Biochemist: The target is an ApeI dehydratase-like domain-containing protein from a Gammaproteobacteria bacterium: MLEFDSVDWSDQPPQLVARCRLRADLASFRGHFPSRPLLPAVSQLLIVQDLAARRWGPIVAASRFKFIAPLVPGDTLTVRITPRAASRLDVEIIKQENVATKGTLTVAEP

The starting antibody Fv is: VH: EVQLQQSGAELVKPGASVKLSCTASGFPVSSRKIHWVKQRPEKGLEWIGRISAFYDSTKYDPKFQDKATITADTSSNTAYLQLSSLTSEDTAVYYCAGATPDGLQYWGQGTTLTVSS VL: DIQMTQSPASLSASVGETVTITCRASGNIYNELAWYQQKQGKSPQLLVYNANNLLDGVPSRFSGSGSGTQYSLKINSLQPEDFGSYYCQHTSNYPTTFGGGTKLEIK

Predicted complex (target, then binder):
Amino acid sequence: MLEFDSVDWSDQPPQLVARCRLRADLASFRGHFPSRPLLPAVSQLLIVQDLAARRWGPIVAASRFKFIAPLVPGDTLTVRITPRAASRLDVEIIKQENVATKGTLTVAEP
Amino acid sequence: EVQLQQSGAELVKPGASVKLSCTASGFPVSSRKIHWVKQRPEKGLEWIGRISAFYDSTKYDPKFQDKATITADTSSNTAYLQLSSLTSEDTAVYYCAGATPDGLQYWGQGTTLTVSS
Amino acid sequence: DIQMTQSPASLSASVGETVTITCRASGNIYNELAWYQQKQGKSPQLLVYNANNLLDGVPSRFSGSGSGTQYSLKINSLQPEDFGSYYCQHTSNYPTTFGGGTKLEIK
Repeated sequence: MLEFDSVDWSDQPPQLVARCRLRADLASFRGHFPSRPLLPAVSQLLIVQDLAARRWGPIVAASRFKFIAPLVPGDTLTVRITPRAASRLDVEIIKQENVATKGTLTVAEP
Repeated sequence: EVQLQQSGAELVKPGASVKLSCTASGFPVSSRKIHWVKQRPEKGLEWIGRISAFYDSTKYDPKFQDKATITADTSSNTAYLQLSSLTSEDTAVYYCAGATPDGLQYWGQGTTLTVSS
Repeated sequence: DIQMTQSPASLSASVGETVTITCRASGNIYNELAWYQQKQGKSPQLLVYNANNLLDGVPSRFSGSGSGTQYSLKINSLQPEDFGSYYCQHTSNYPTTFGGGTKLEIK
């Protein structure tokens, strides 16, 4: 499983920012397209759900995810998670300076 | 400002154990992976292992698997390296370092450990 | 596990000279290689990441290059503050091992 190199919190604006570099040895790359490795959509969802759950508790839904650009070995990723309502989180995965994936996570009610 | 402050020099006898500390300031210890690196006198750097307190996850070089234990305490913002069954081969300077996606960017000042009978 | 072979082990040079330090990996590390400088009595400092990217604040006389299993750090026009030890480290998989180091001494 991908583990972020840094995870930072802020209050202004309220958001979590996590950064990592995608290593070539990740299991998700080896099992999916050895000649054209990319991080599968399901792996991206699992990574952002795990990250969000560690900050906000259990995630019960993922919705409106768009996979705009592929994520490949060597990319440096920034994940930005912004709370918008009591139970909703906006998620962006940014590659270099461009959004590569975006969507919404729903946090379980207390 | 971001700093890693390590505990002071240690003089210990063979066979003992020691626990070295690395206290973060300017960031929560859980917000960065913390690595430990050994440097024997006039020798190169050896990677021991690292901890992610955020993920509660550790990795070790196999050479250190039975020698070193890396832990962290988020309430004191401190990472630890415990070394067991000390021998003269453990005499070294030990560094902690905080990672970014670029590499080991933030280094502690090092702790000198001397194992002597 | 990937082994890093760094050469030369020591190097004498004068201010103003250009030097090159090399690291060879026992397997492909996909440019996931860092270079560190360690001055006498000090902690190491990160200089280069991903084989060829300078950390902010590192002088442009430093440059990293290479691919696959062969990597180099070049220092143009050596300055007095450049003398010390240099280490490569691969970061492609755990354990993330260091090269043996290069001691750069003033001639």

Structural biologist: All structures and changes in binding here come from computation, not measurement.

Biochemist: Numbering each chain sequentially, what does light-chain Thr91Val do?

Structural biologist: Predicted affinity is essentially unchanged. Threonine only grazes target Arg23, whereas valine hydrogen-bonds to it through the backbone, but light-chain Glu32 loses its packing against target Arg21. The parent sequence stays.

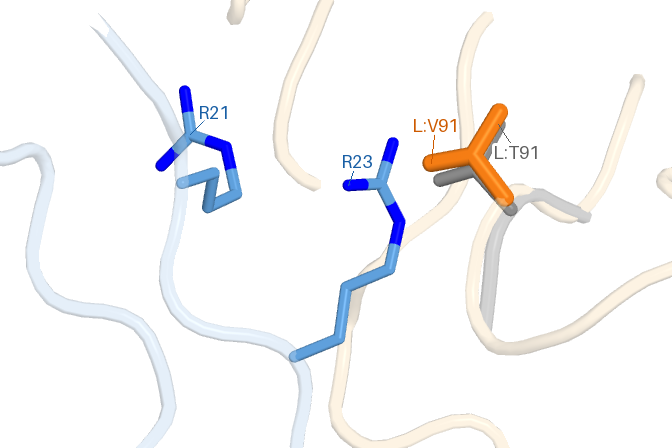
Light-chain Thr91Val, with the old side chain gray, the new one orange, and target Arg21 and Arg23 blue. Dashes in these pictures mark polar contacts in a single prediction; the description keeps to bonds found in a majority of the models.

Biochemist: And light-chain Asn53Ser?

Structural biologist: It is computed to be neutral and is not kept. Neither residue at this CDR-L2 position makes lasting contact with the target.

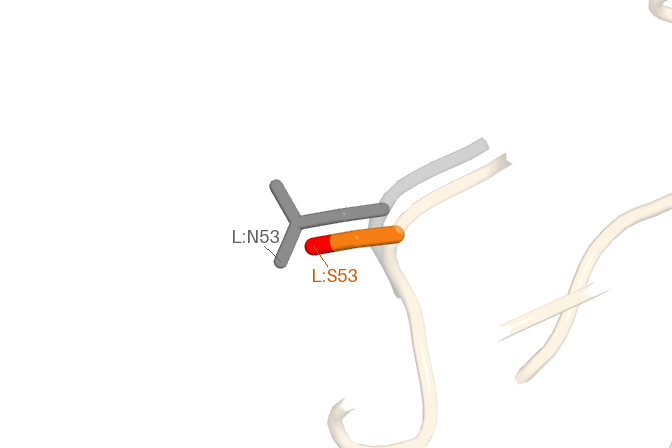
Light-chain Asn53Ser, with no target residue close enough to draw.

Biochemist: What about light-chain Tyr30Phe?

Structural biologist: The variant roughly matches the parent sequence in silico, so tyrosine stays. Either ring rests against target Ala24, suggesting that the hydroxyl is dispensable.

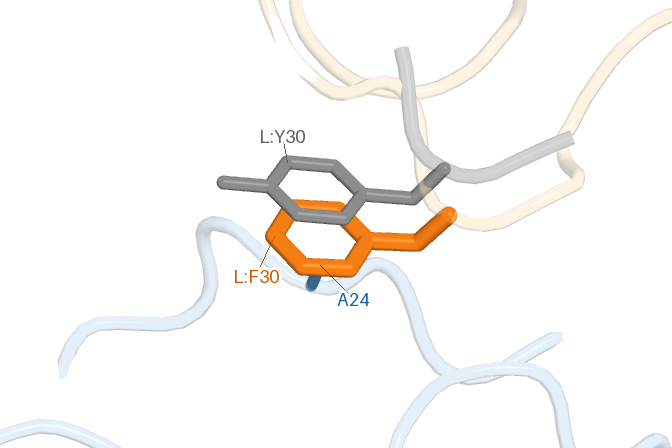
Light-chain Tyr30Phe beside target Ala24.

Biochemist: What happens with light-chain Glu32Asp?

Structural biologist: Predicted affinity increases, and this becomes the parent sequence. In CDR-L1, glutamate lies against target Arg21 and hydrogen-bonds to the target's Ala24 backbone. Aspartate instead forms a salt bridge with that arginine, so the shorter side chain probably places its charge better. Light-chain Ser92 and Tyr94 also gain backbone hydrogen bonds to the target, although some heavy-chain contacts are lost.

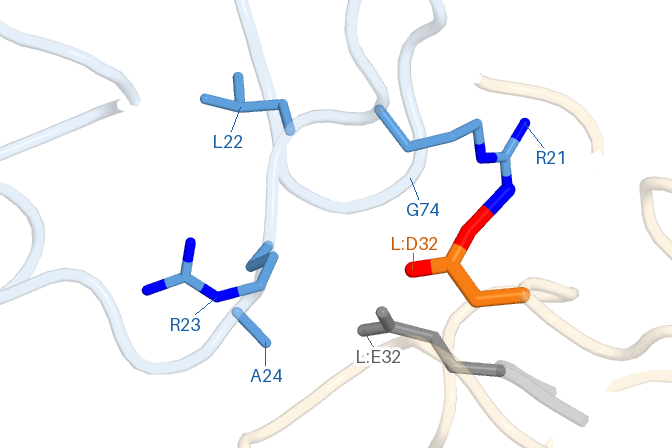
Light-chain Glu32Asp near target Arg21, Arg23 and Ala24.

Biochemist: How does light-chain Tyr30Ser fare?

Structural biologist: Predicted affinity holds about level, and the mutation is not retained. Serine gives up the ring's packing against target Ala24 and Pro73, so those contacts appear to contribute little.

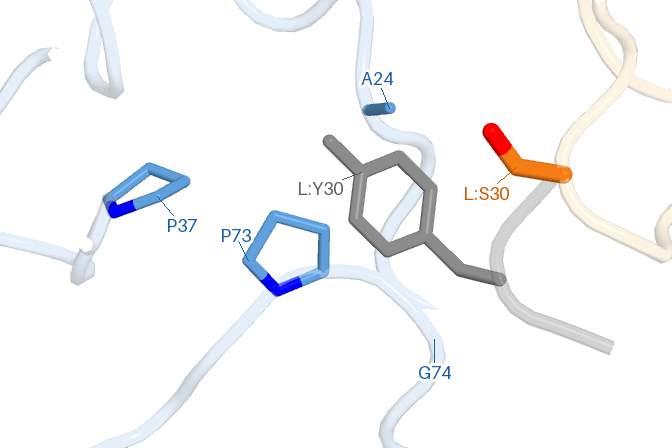
Light-chain Tyr30Ser near target Ala24 and Pro73.

Biochemist: And heavy-chain Lys33Asp?

Structural biologist: It is computed to be strongly unfavorable. This CDR-H1 lysine forms a salt bridge with target Asp5 and hydrogen-bonds to the backbone of target Glu3. The variant cannot be placed reliably on the target, but a carboxylate beside those acids would plausibly be repelled.

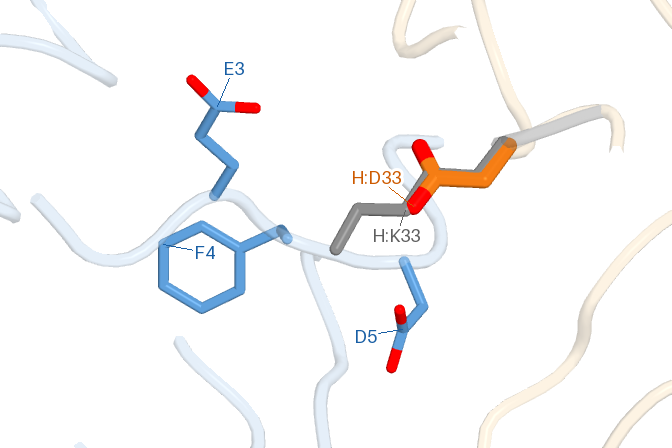
Heavy-chain Lys33Asp, overlaid on the parent sequence's pose, with target Glu3, Phe4 and Asp5.

Biochemist: What about heavy-chain Arg50Gln + Ser57Asn + Asp102Leu with light-chain Ser92Asp?

Structural biologist: Predicted affinity decreases sharply. In the heavy chain, Gln50 loses the salt bridge to target Glu3, Asn57 preserves a hydrogen bond to that glutamate, and Leu102 loses a marginal contact with target Arg19. The backbone hydrogen bond of light-chain residue 92 moves from target Ala24 to Arg23. The missing salt bridge is a likely cost, but no mutation is isolated.

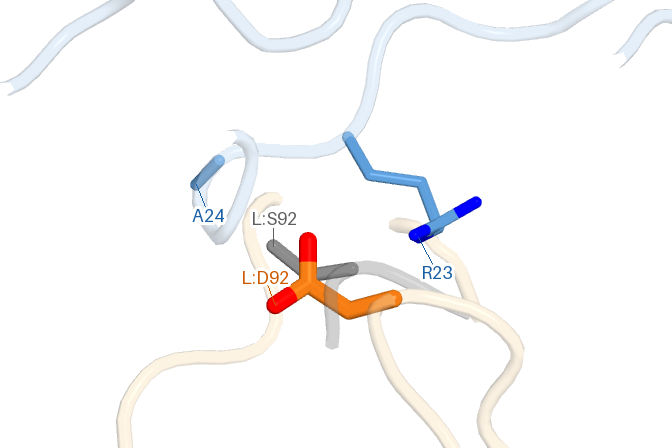
Light-chain Ser92Asp beside target Arg23 and Ala24.

Biochemist: What does heavy-chain Ser52Tyr do?

Structural biologist: It underperforms badly in silico. Serine just brushes target Glu3, while tyrosine packs against target Phe4 and hydrogen-bonds to its backbone. However, heavy-chain Lys33 loses its contacts with target Glu3 and its backbone hydrogen bond to target Asp5. The bulky ring seems to disturb more valuable interactions than it adds.

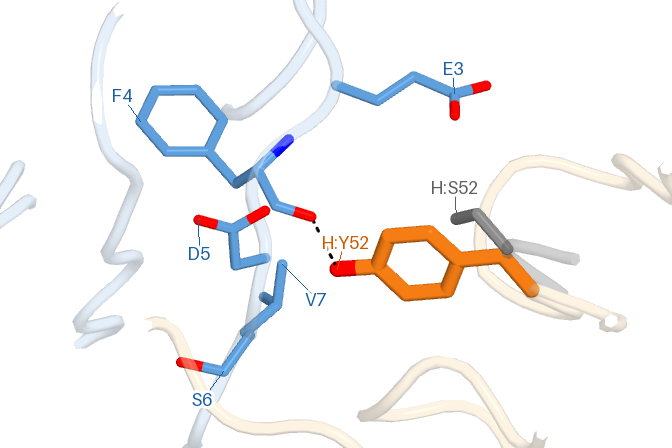
Heavy-chain Ser52Tyr alongside target Glu3 through Val7.

Biochemist: And heavy-chain Tyr55His + Thr100Asn with light-chain Tyr30Phe + Asn31Gln?

Structural biologist: The combination is computed to be unfavorable. Heavy-chain His55 still meets target Glu3 and hydrogen-bonds to the target's Phe4 backbone, but lacks tyrosine's packing against target Phe4 and Arg54. Heavy-chain residue 100 and light-chain residue 31 remain peripheral, and light-chain Tyr30Phe alone is neutral in the starting sequence. The smaller histidine ring is therefore a suspect, though unproven.

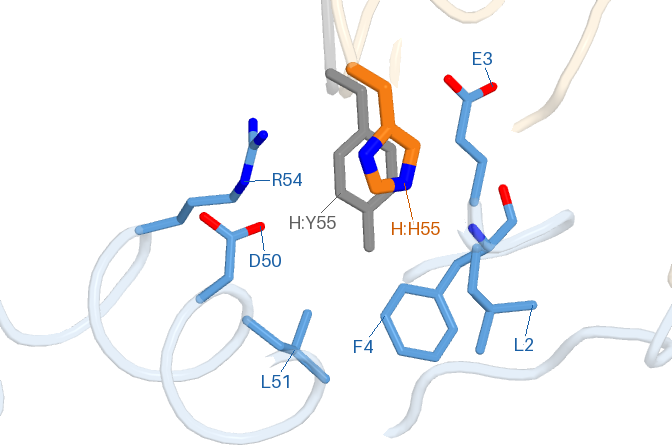
Heavy-chain Tyr55His with target Glu3, Phe4 and Arg54.

Biochemist: What about heavy-chain Tyr55Asp?

Structural biologist: Predicted affinity decreases greatly, and no dependable binding mode emerges. The mutation removes the ring that lies against target Glu3, Phe4 and Arg54 and would put negative charge near that glutamate. Either could hurt.

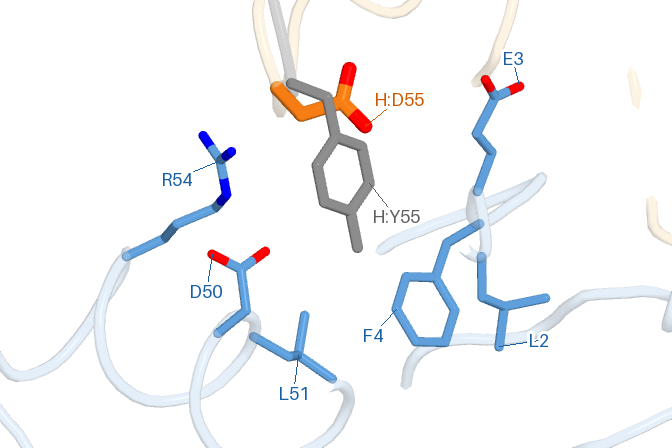
Heavy-chain Tyr55Asp near target Glu3, Phe4 and Arg54.

Biochemist: How does light-chain Tyr94Ser fare?

Structural biologist: It outperforms the parent sequence in silico and replaces it. In CDR-L3, tyrosine leans on target Arg23 and makes a backbone hydrogen bond to target Asp25, which serine scarcely reaches. Those losses do not explain the gain. Removing bulk may let the interface settle differently: light-chain Asp32 now packs against target Arg23, and heavy-chain Pro101 against target Asp5.

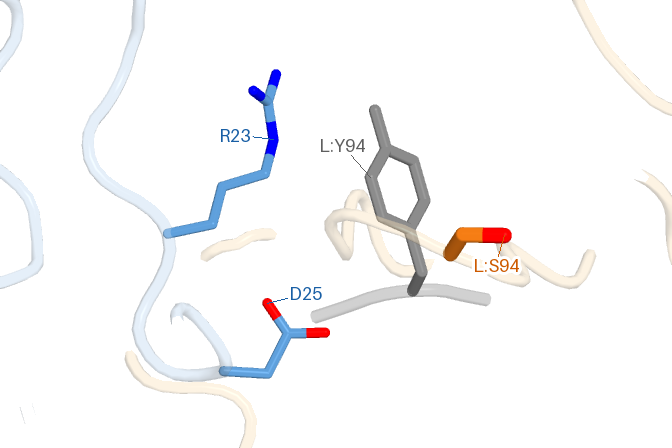
Light-chain Tyr94Ser beside target Arg23 and Asp25.

Biochemist: And heavy-chain Ser52Ala + Phe54Tyr + Ala99Ser with light-chain Asn50Tyr?

Structural biologist: The set is computed to be favorable and is carried forward. Heavy-chain Tyr54 keeps phenylalanine's packing against target Val7, Leu51 and Arg54, and its hydroxyl bonds to the backbone of that leucine. Heavy-chain residues 52 and 99 still make only glancing contact. Light-chain Tyr50 gives up a hydrogen bond to target Arg21 but packs against both it and target Gly74. That arginine's salt bridge passes from light-chain Asp32 to heavy-chain Asp102. Both tyrosines plausibly help, but the credit cannot be divided.

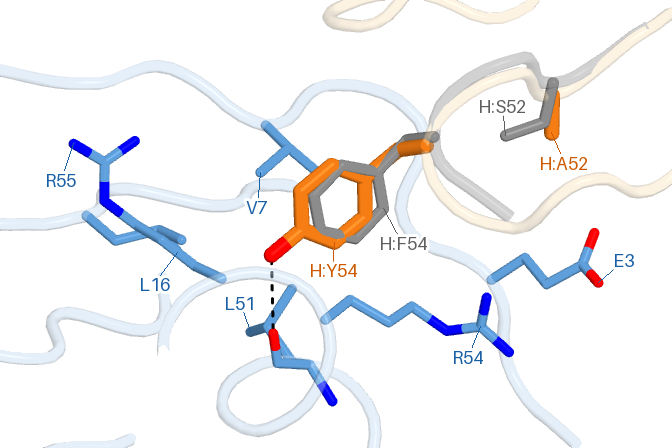
Heavy-chain Ser52Ala + Phe54Tyr with target Glu3, Val7, Leu51 and Arg54.

Biochemist: What about heavy-chain Ser31Asn + Arg50His + Pro101Tyr with light-chain Asn93Lys?

Structural biologist: This variant underperforms by a wide margin in silico. In the heavy chain, Asn31 adds contacts with target Val7, but His50 loses the salt bridge to target Glu3, and Tyr101 loses proline's packing against target Asp5 and backbone hydrogen bond to target Arg21. Light-chain Lys93 touches target Asp25 without asparagine's hydrogen bonds. The lost polar interactions may together outweigh the additions.

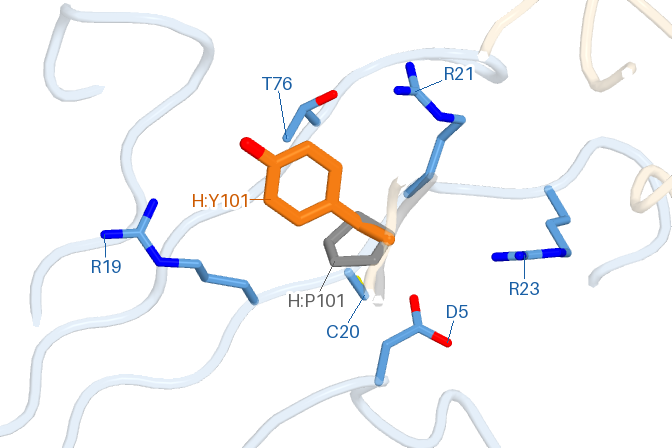
Heavy-chain Pro101Tyr with target Asp5, Arg19, Cys20, Arg21 and Thr76.

Biochemist: What does heavy-chain Tyr55Asp do in the current parent sequence?

Structural biologist: Predicted affinity decreases again, though less steeply. Aspartate only skims target Arg54, abandoning the packing against target Glu3 and the hydrogen bond to the target's Phe4 backbone. Heavy-chain Arg32 loses its salt bridge to target Asp8, and heavy-chain Lys33 switches its own from target Asp5 to Glu3. The ring probably helps hold this region in place.

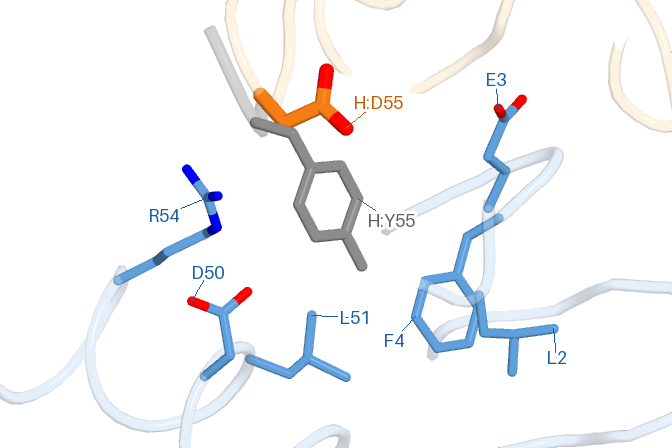
Heavy-chain Tyr55Asp with target Glu3, Phe4, Leu51 and Arg54.

Biochemist: And heavy-chain Ser31Gln + Tyr55Leu + Pro101Leu with light-chain Asn93Trp?

Structural biologist: Together they are computed to be highly unfavorable. The modelled complex is too uncertain to reveal new contacts or single out a cause. All the replaced residues engage the target: heavy-chain Ser31 at target Val7, heavy-chain Tyr55 around target Glu3, heavy-chain Pro101 around target Cys20, and light-chain Asn93 at target Asp25.

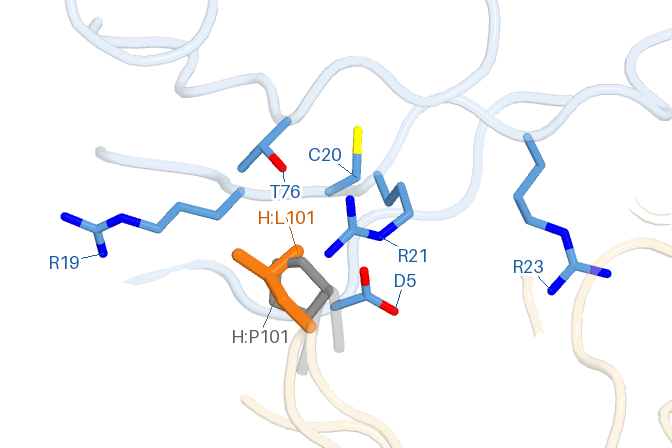
Heavy-chain Pro101Leu near target Asp5, Arg19, Cys20 and Thr76.

Biochemist: Which design comes out best overall?

Structural biologist: The one carrying heavy-chain Ser52Ala + Phe54Tyr + Ala99Ser and light-chain Glu32Asp + Asn50Tyr + Tyr94Ser. It far outperforms the starting antibody in silico, with a confidently predicted interface.

Its sequence is: VH: EVQLQQSGAELVKPGASVKLSCTASGFPVSSRKIHWVKQRPEKGLEWIGRIAAYYDSTKYDPKFQDKATITADTSSNTAYLQLSSLTSEDTAVYYCAGSTPDGLQYWGQGTTLTVSS VL: DIQMTQSPASLSASVGETVTITCRASGNIYNDLAWYQQKQGKSPQLLVYYANNLLDGVPSRFSGSGSGTQYSLKINSLQPEDFGSYYCQHTSNSPTTFGGGTKLEIK

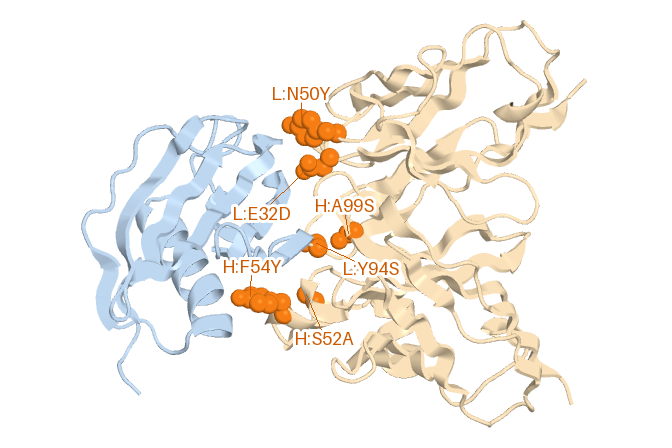
The final complex, with the target pale blue, the antibody pale orange and the mutated side chains as orange spheres.

Biochemist: So what does this target want from a binder?

Structural biologist: The predictions favor positive charge at heavy-chain Arg32, Lys33 and Arg50, facing target Asp8, Asp5 and Glu3, respectively. They also favor tyrosines at heavy-chain positions 54 and 55 beside the target's Leu51 and Arg54 helix, a small residue at heavy-chain 52, and probably the compact heavy-chain Pro101.

Around target Arg21 to Asp25, they favor short acids at light-chain 32 and heavy-chain 102, small hydrogen-bonding residues at light-chain 93 and 94, and possibly an aromatic ring at light-chain 50. Light-chain positions 30, 53 and 91 tolerate the substitutions tried. Preferences drawn only from contacts or combined mutations are less certain.

The predictions argue against aspartate at heavy-chain 33 or 55, bulk at heavy-chain 52, and combinations that sacrifice the salt bridge to target Glu3.